Student: What is the target, and where does the binder sit?

Tutor: It is BCUN_0192, a UPF0102 protein from Bifidobacterium, or possibly one domain of it. The site includes a helix and an exposed strand edge. All structures and outcomes here are model predictions, plausible but not experimentally verified.

Student: So we begin with these sequences.

Target: MPLHRRPTGRRVRRRIPSDDLGRLQAGAPGPRLDARRLGELGELAARLWLHDQSWIILDANWRCRYGELDIVALTRHHSIVFVEVKTRRSTLQGSPQEAVHTSKQSNIRRTATLWLQRYGRRISHVGIRFDVITCVVHDGAVELQHIVEAF

Starting binder: MSRIKIERSLREALEEALRELGIDFTIDGNTVTIDDDDLLAVFIVLDSVDSRVTRLDPNGNRTAHGTTSDGTRVRYTRTVTDDGTVRMRITRI

Folding the sequences together gives this model.
């Protein structure tokens, strides 16, 4: 490895604050993550869980003109699963809404079709499935539910 | 600021993952220093980059340990409930 961290306390990337975060950070206890970073944490937790189940992550955050695929994975039983990850703070609602709106379902199916056309022929599989993972972030905890065949 | 000791071999993988998440950190030797509010996220990153970081406890749950800025020992656990909910949490020990 050509380069190592110096003991100068080097900071990585952008500094807080930004205009979109400055006032909100001052008033909120608990995790300081903005909505984007909260979503990234949820997707990390989802991938960790799927890997722990011996699923193979085939792709993540794949985009085309029709939309996005959060996670594409292969189960240990050789199904390709398109996983939509929904992440919320616990203070937004009691239970997170698991449902994916019909229009988003259609966009995910279209996007998945394109992904399968480009990459699916190289992957031995017996079928496809659409799952949802919900993540609720609390002070000091993340609770994750995996909803199989959500749509 | 919370402190977590890490194995030297995990340093680069951890730094890369924390940068991708935009988490501010400082590493000095084998110690990662981060905001107390980011502690859970860092444990989840550690859990994700190397399964050796977490240990099985007697109940089969994944665990890891750290220390907050005030010296409080904390325990990260990853458990699965009877209804299939996966819980990743920090508690004081």
């Amino acid at each position: 490895m050509p380069l190592h961290r110096r003991p100068t306390g080097r900071r990585v990337r952008r500094r807080i604050p930004s205009d979109d975060l400055g006032r909100l950070q001052a008033g909120a206890p608990g995790p300081r993550l903005d909505a984007r970073r909260l979503g990234e944490l949820g997707e990390l937790a989802a991938r960790l869980w799927l890997h722990d189940q011996s699923w193979i992550i085939l792709d993540a955050n794949w985009r085309c003109r029709y939309g996005e695929l959060d996670i594409v994975a292969l189960t240990r039983h050789h199904s390709i699963v398109f996983v939509e990850v929904k992440t919320r703070r616990s203070t937004l609602q009691g239970s997170p809404q698991e449902a994916v709106h019909t229009s988003k379902q259609s966009n995910i199916r279209r996007t998945a079709t394109l992904w399968l056309q480009r990459y699916g022929r190289r992957i031995s599989h017996v079928g496809i499935r659409f799952d949802v993972i919900t993540c609720v972030v609390h002070d000091g905890a993340v609770e994750l539910q995996h909803i199989v065949e959500a749509f | 600021m919370s402190r977590i000791k890490i194995e030297r071999s995990l340093r680069e993988a951890l730094e890369e993952a924390l940068r991708e998440l935009g988490i501010d950190f400082t590493i000095d030797g084998n110690t990662v220093t981060i905001d107390d509010d980011d502690l859970l996220a860092v444990f989840i990153v550690l859990d994700s980059v190397d399964s050796r970081v977490t240990r099985l406890d007697p109940n089969g749950n994944r665990t890891a340990h750290g220390t907050t800025s005030d010296g409080t020992r904390v325990r990260y656990t990853r458990t699965v409930t009877d209804d299939g909910t996966v819980r990743m949490r920090i508690t004081r020990i």

How does the Ser48His and Arg52Gln variant fare against the start?

Tutor: It is predicted to fare better and becomes the current lead. In binder helix 2, Ser48 makes only glancing contact and Arg52 nothing steady. His48 packs against target Leu3, Leu48, His51 and Asp52, and both new residues hydrogen-bond to Asp52. That polar pairing probably outweighs packing lost elsewhere on target Leu44 and Leu48, though neither replacement can be credited alone.

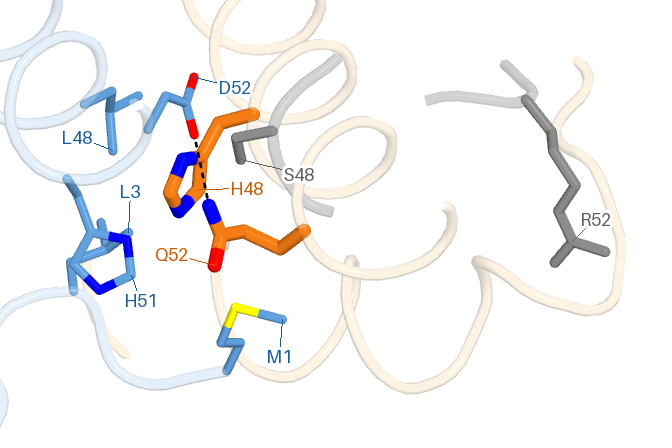
Ser48His and Arg52Gln near target Leu48, His51 and Asp52, with old side chains gray, new ones orange and target residues blue. These views use one predicted model apiece and draw its polar contacts as dashes; the text counts only contacts that most of the models share.

Student: Is Leu39Val with Val86Ala an upgrade?

Tutor: No, a predicted downgrade. Val39, in helix 2, gains packing on target Leu21. In strand 6, Ala86 keeps valine's backbone hydrogen bond to target Leu144 and its contact with Trp49, but no longer packs on Leu144. A methyl group may be too small here.

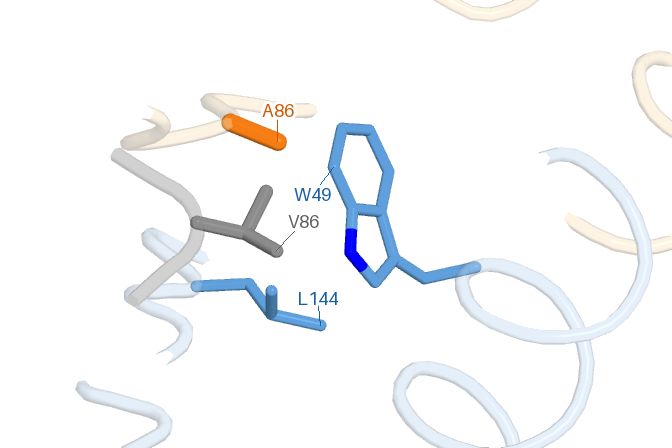
Val86Ala beside target Trp49 and Leu144.

Student: How does the Gln52Arg and Met88Ile variant bind?

Tutor: Far more weakly than the current lead, the model predicts, with no reliable placement. The pair removes Gln52, which hydrogen-bonds to target Asp52, and strand 6's Met88, which packs on target Val142 and Leu144. Branched isoleucine may fit less well than flexible methionine.

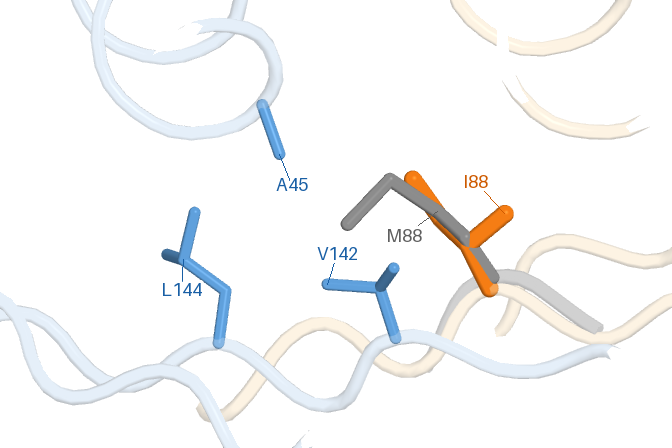
Met88Ile on the earlier pose, near target Ala45, Val142 and Leu144.

Student: Does binding improve with Glu20Leu and Leu39Asn?

Tutor: No, predicted binding declines sharply, and the pose is uncertain. Glu20, in helix 1, only grazes target Pro2 and Leu3, and Leu39 has no steady partner, so contacts don't explain this.

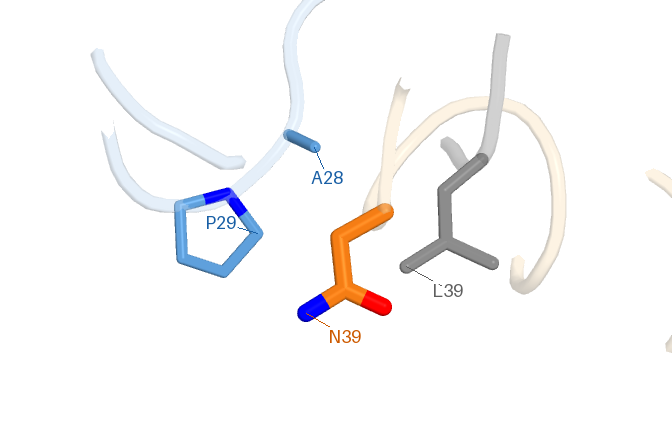
Leu39Asn on the earlier pose, near target Ala28 and Pro29.

Student: How do Leu40Gly and Asn59Gln fare?

Tutor: Far worse in the prediction, which finds no dependable pose. Loop residue Asn59 merely brushes target Trp49 and Gln53, but Leu40, in helix 2, packs on target Gly140 and Ala141. Glycine removes that side chain and may loosen the helix.

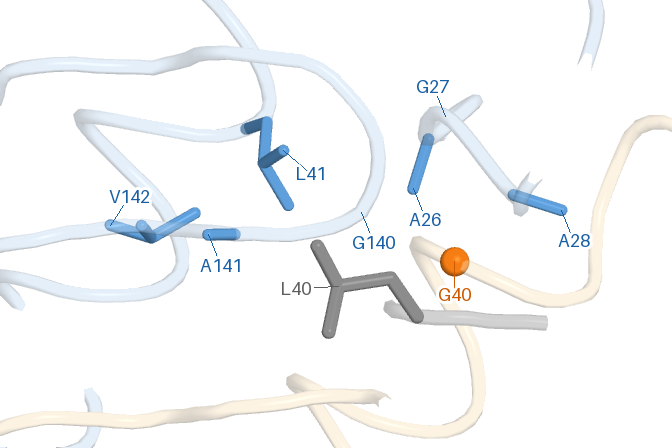
Leu40Gly on the earlier pose, near target Leu41, Gly140 and Ala141.

Student: Would Leu21Tyr with Pro58Leu be an upgrade?

Tutor: More of a predicted sidegrade, so the current lead stays. In helix 1, Leu21 packs on target Leu3 and Leu44, whereas the larger Tyr21 lies against Leu44, Arg47 and Leu48. Loop residue 58 loses proline's contact with target Asp52. A gain and a loss may cancel.

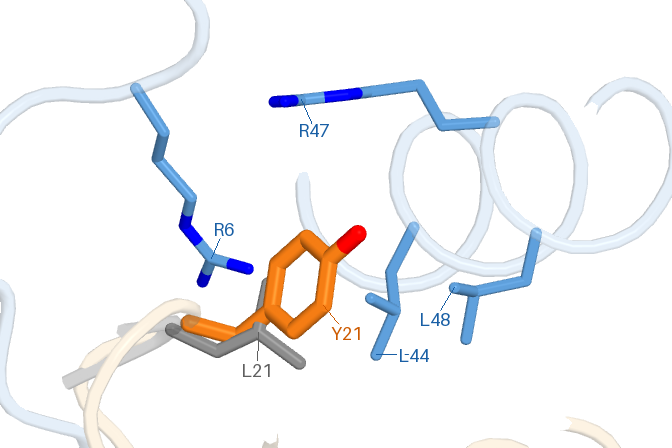
Leu21Tyr beside target Leu44, Arg47 and Leu48.

Student: How well does the Leu40Lys and Pro58Lys variant bind?

Tutor: It is expected to bind far more weakly, without a trustworthy pose. Charged chains replace Leu40, which rests on target Gly140 and Ala141, and Pro58, which rests on target Asp52. Lysine probably suits the nonpolar spot at binder position 40 poorly, though either replacement could be responsible.

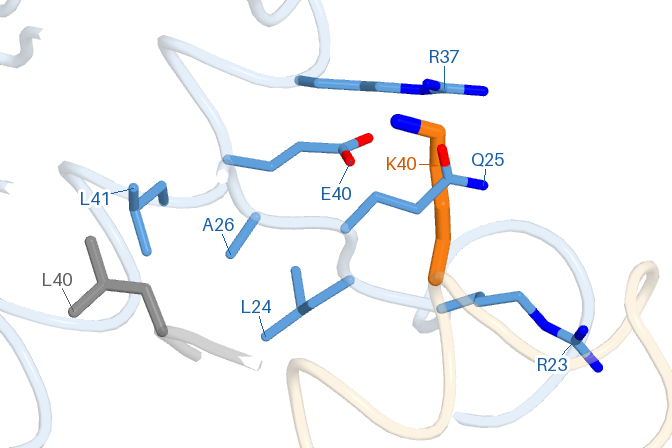
Leu40Lys on the earlier pose, near target Arg37, Glu40 and Leu41.

Student: Is binding improved by Glu16Asp and Ala41Leu?

Tutor: No, predicted binding is on a par, and neither is kept. Position 16, in helix 1, has no steady contact either way. In helix 2, leucine packs on target Leu41 and Leu44, which alanine only skims, but the added hydrophobic contact brings no evident benefit.

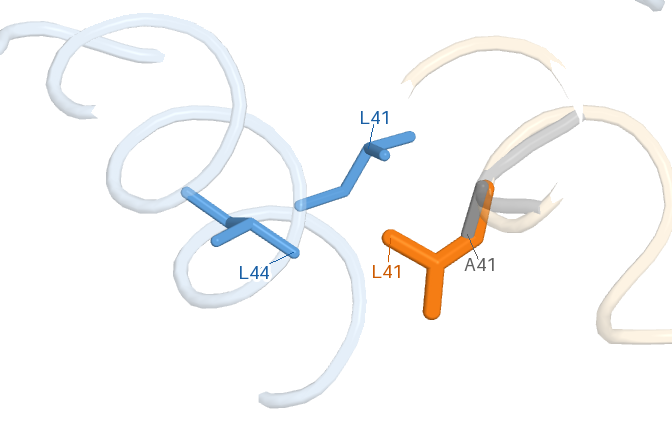
Ala41Leu beside target Leu41 and Leu44.

Student: How does the His48Ser and Asp50Arg variant fare?

Tutor: Worse, by the prediction. Position 50, in helix 2, has no steady partner before or after. Ser48 keeps only target Leu48 among histidine's partners. Binder Gln52 and Pro58 also lose hold of target Asp52, although binder Ser51 gains a hydrogen bond to it. Histidine's ring plausibly anchors this patch.

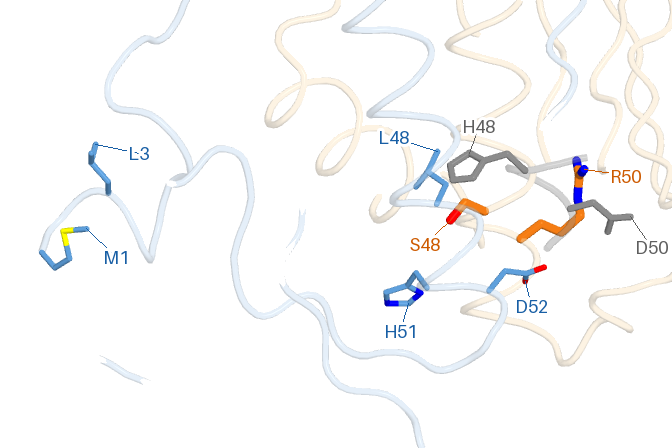
His48Ser and Asp50Arg near target Leu48, His51 and Asp52.

Student: Are Asp36Ala and Ile90Val an upgrade?

Tutor: No, a large predicted downgrade, in a different pose. In helix 2, Asp36 has no steady contact and Ala36 just grazes target Gly27, Ala28 and Pro29. In strand 6, Val90 keeps isoleucine's backbone hydrogen bond to target Gly140. These contacts leave the drop unexplained.

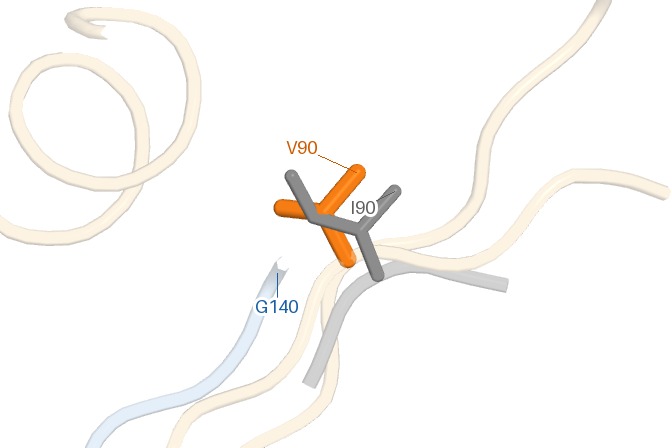
Ile90Val beside target Gly140.

Student: What is binding like with Asp38Tyr and Arg78Ala?

Tutor: Much weaker in the model, which cannot place the binder confidently. Asp38, in helix 2, has no steady partner, and Arg78, in strand 5, scarcely reaches target Trp49. Such sparse contacts offer no clear cause.

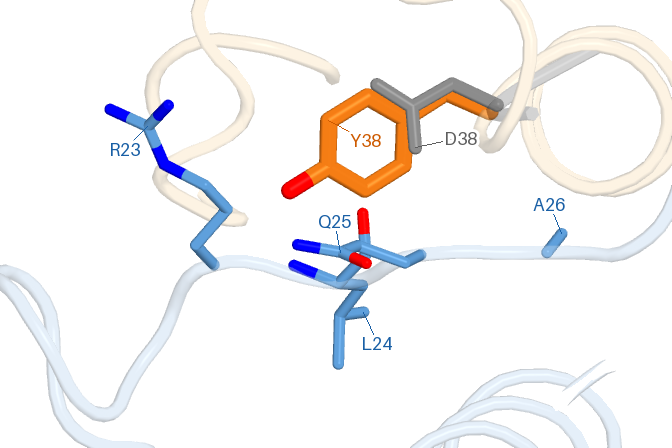
Asp38Tyr on the earlier pose, near target Arg23, Leu24 and Gln25.

Student: Do Glu20Met and Asp37Tyr improve binding?

Tutor: No, computed binding declines. Met20 loses glutamate's faint contact with target Pro2 and Leu3. In helix 2, Tyr37 packs on target Pro31, Arg32 and Arg37, where aspartate has no steady contact. Removing two acids may be unhelpful near this arginine-rich part of the target.

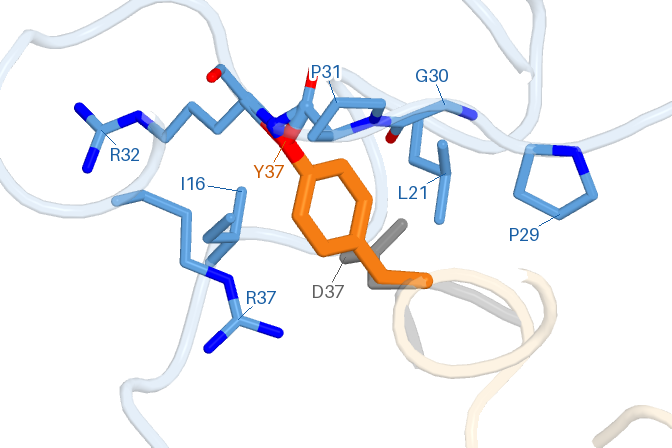
Asp37Tyr beside target Pro31, Arg32 and Arg37.

Student: How do Gln52Leu and Val86Thr fare?

Tutor: They are predicted to fare far worse. Leu52 packs on target His51 but cannot supply glutamine's hydrogen bond to Asp52. Thr86 keeps the backbone bond and the contact with target Trp49 but, like alanine, loses packing on Leu144. Both replacements seem mismatched: grease near an acid, and a hydroxyl against a hydrophobic patch.

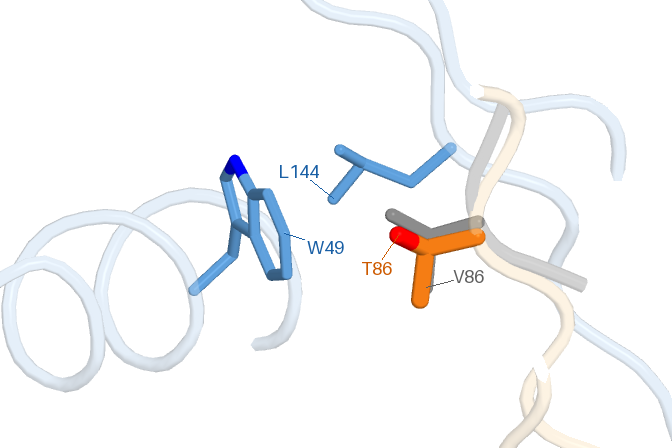
Val86Thr beside target Trp49 and Leu144.

Student: Is Ser51Val with Met88Gln an upgrade?

Tutor: No, the model predicts a steep downgrade. In helix 2, Val51 loses serine's slight contact with target Asp52. Gln88 keeps the backbone hydrogen bond to target Val142 but loses methionine's packing on Val142 and Leu144. A polar amide probably suits those neighbors poorly.

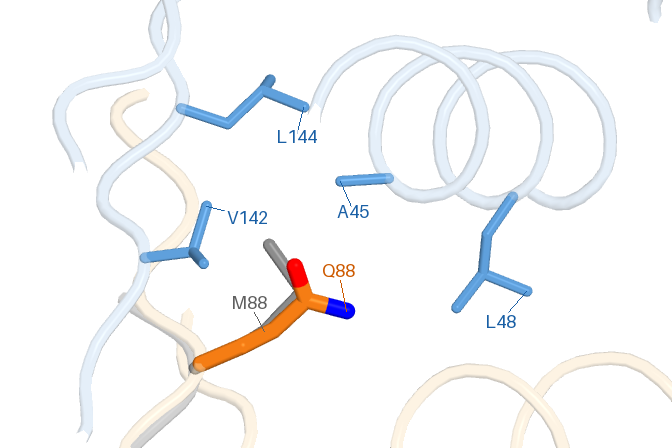
Met88Gln near target Val142 and Leu144.

Student: How does the Leu21Tyr and Ile27Leu variant bind?

Tutor: More tightly than the current lead, according to the prediction, and both replacements are kept. Tyr21 trades leucine's contact with target Leu3 for Ile16 and Leu48, retaining Leu44. Position 27, in strand 2, has no steady contact either way. The broad ring may cover this hydrophobic surface better, but it only ties when paired with Pro58Leu, so its own share is uncertain.

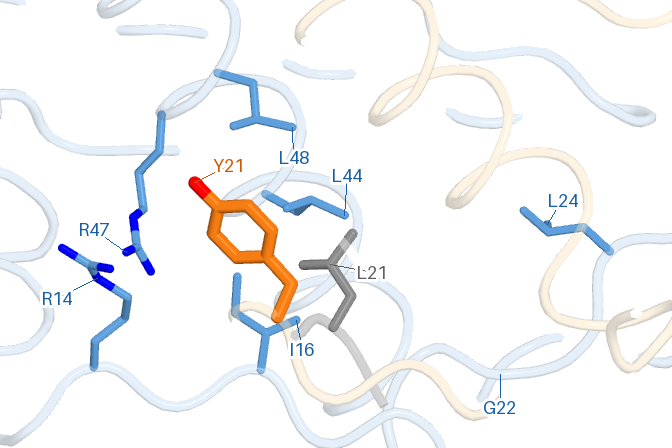
Leu21Tyr beside target Ile16, Leu44 and Leu48.

Student: Which design is best overall?

Tutor: That one, carrying Leu21Tyr, Ile27Leu, Ser48His and Arg52Gln. It is predicted to be far better than the start, with a confidently modelled interface.

Final binder: MSRIKIERSLREALEEALREYGIDFTLDGNTVTIDDDDLLAVFIVLDHVDSQVTRLDPNGNRTAHGTTSDGTRVRYTRTVTDDGTVRMRITRI

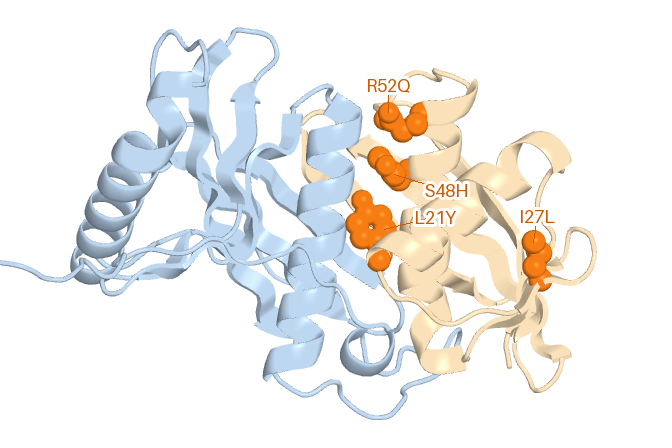
The final complex, with the target pale blue, the binder pale orange and side chains that differ from the start as orange spheres.

Student: What does this target want from a binder?

Tutor: The predictions favor a strand whose backbone, at binder positions 86, 88 and 90, pairs with target Leu144, Val142 and Gly140. They also favor hydrophobic side chains: Val86 on target Trp49 and Leu144, Met88 on Val142 and Leu144, Leu40 on Gly140 and Ala141, and Tyr21 on Ile16, Leu44 and Leu48. Around target Asp52, they favor hydrogen bonding from binder His48 and Gln52, with Pro58 alongside. Binder Glu20 and Asp37 are worth keeping, as they form salt bridges with target Arg14 and Arg23 in the final model.

Since replacements come in pairs, individual blame is tentative. Still, the predictions disfavor alanine or threonine at binder position 86, isoleucine or glutamine at 88, glycine or lysine at 40, serine at 48, and arginine or leucine at 52.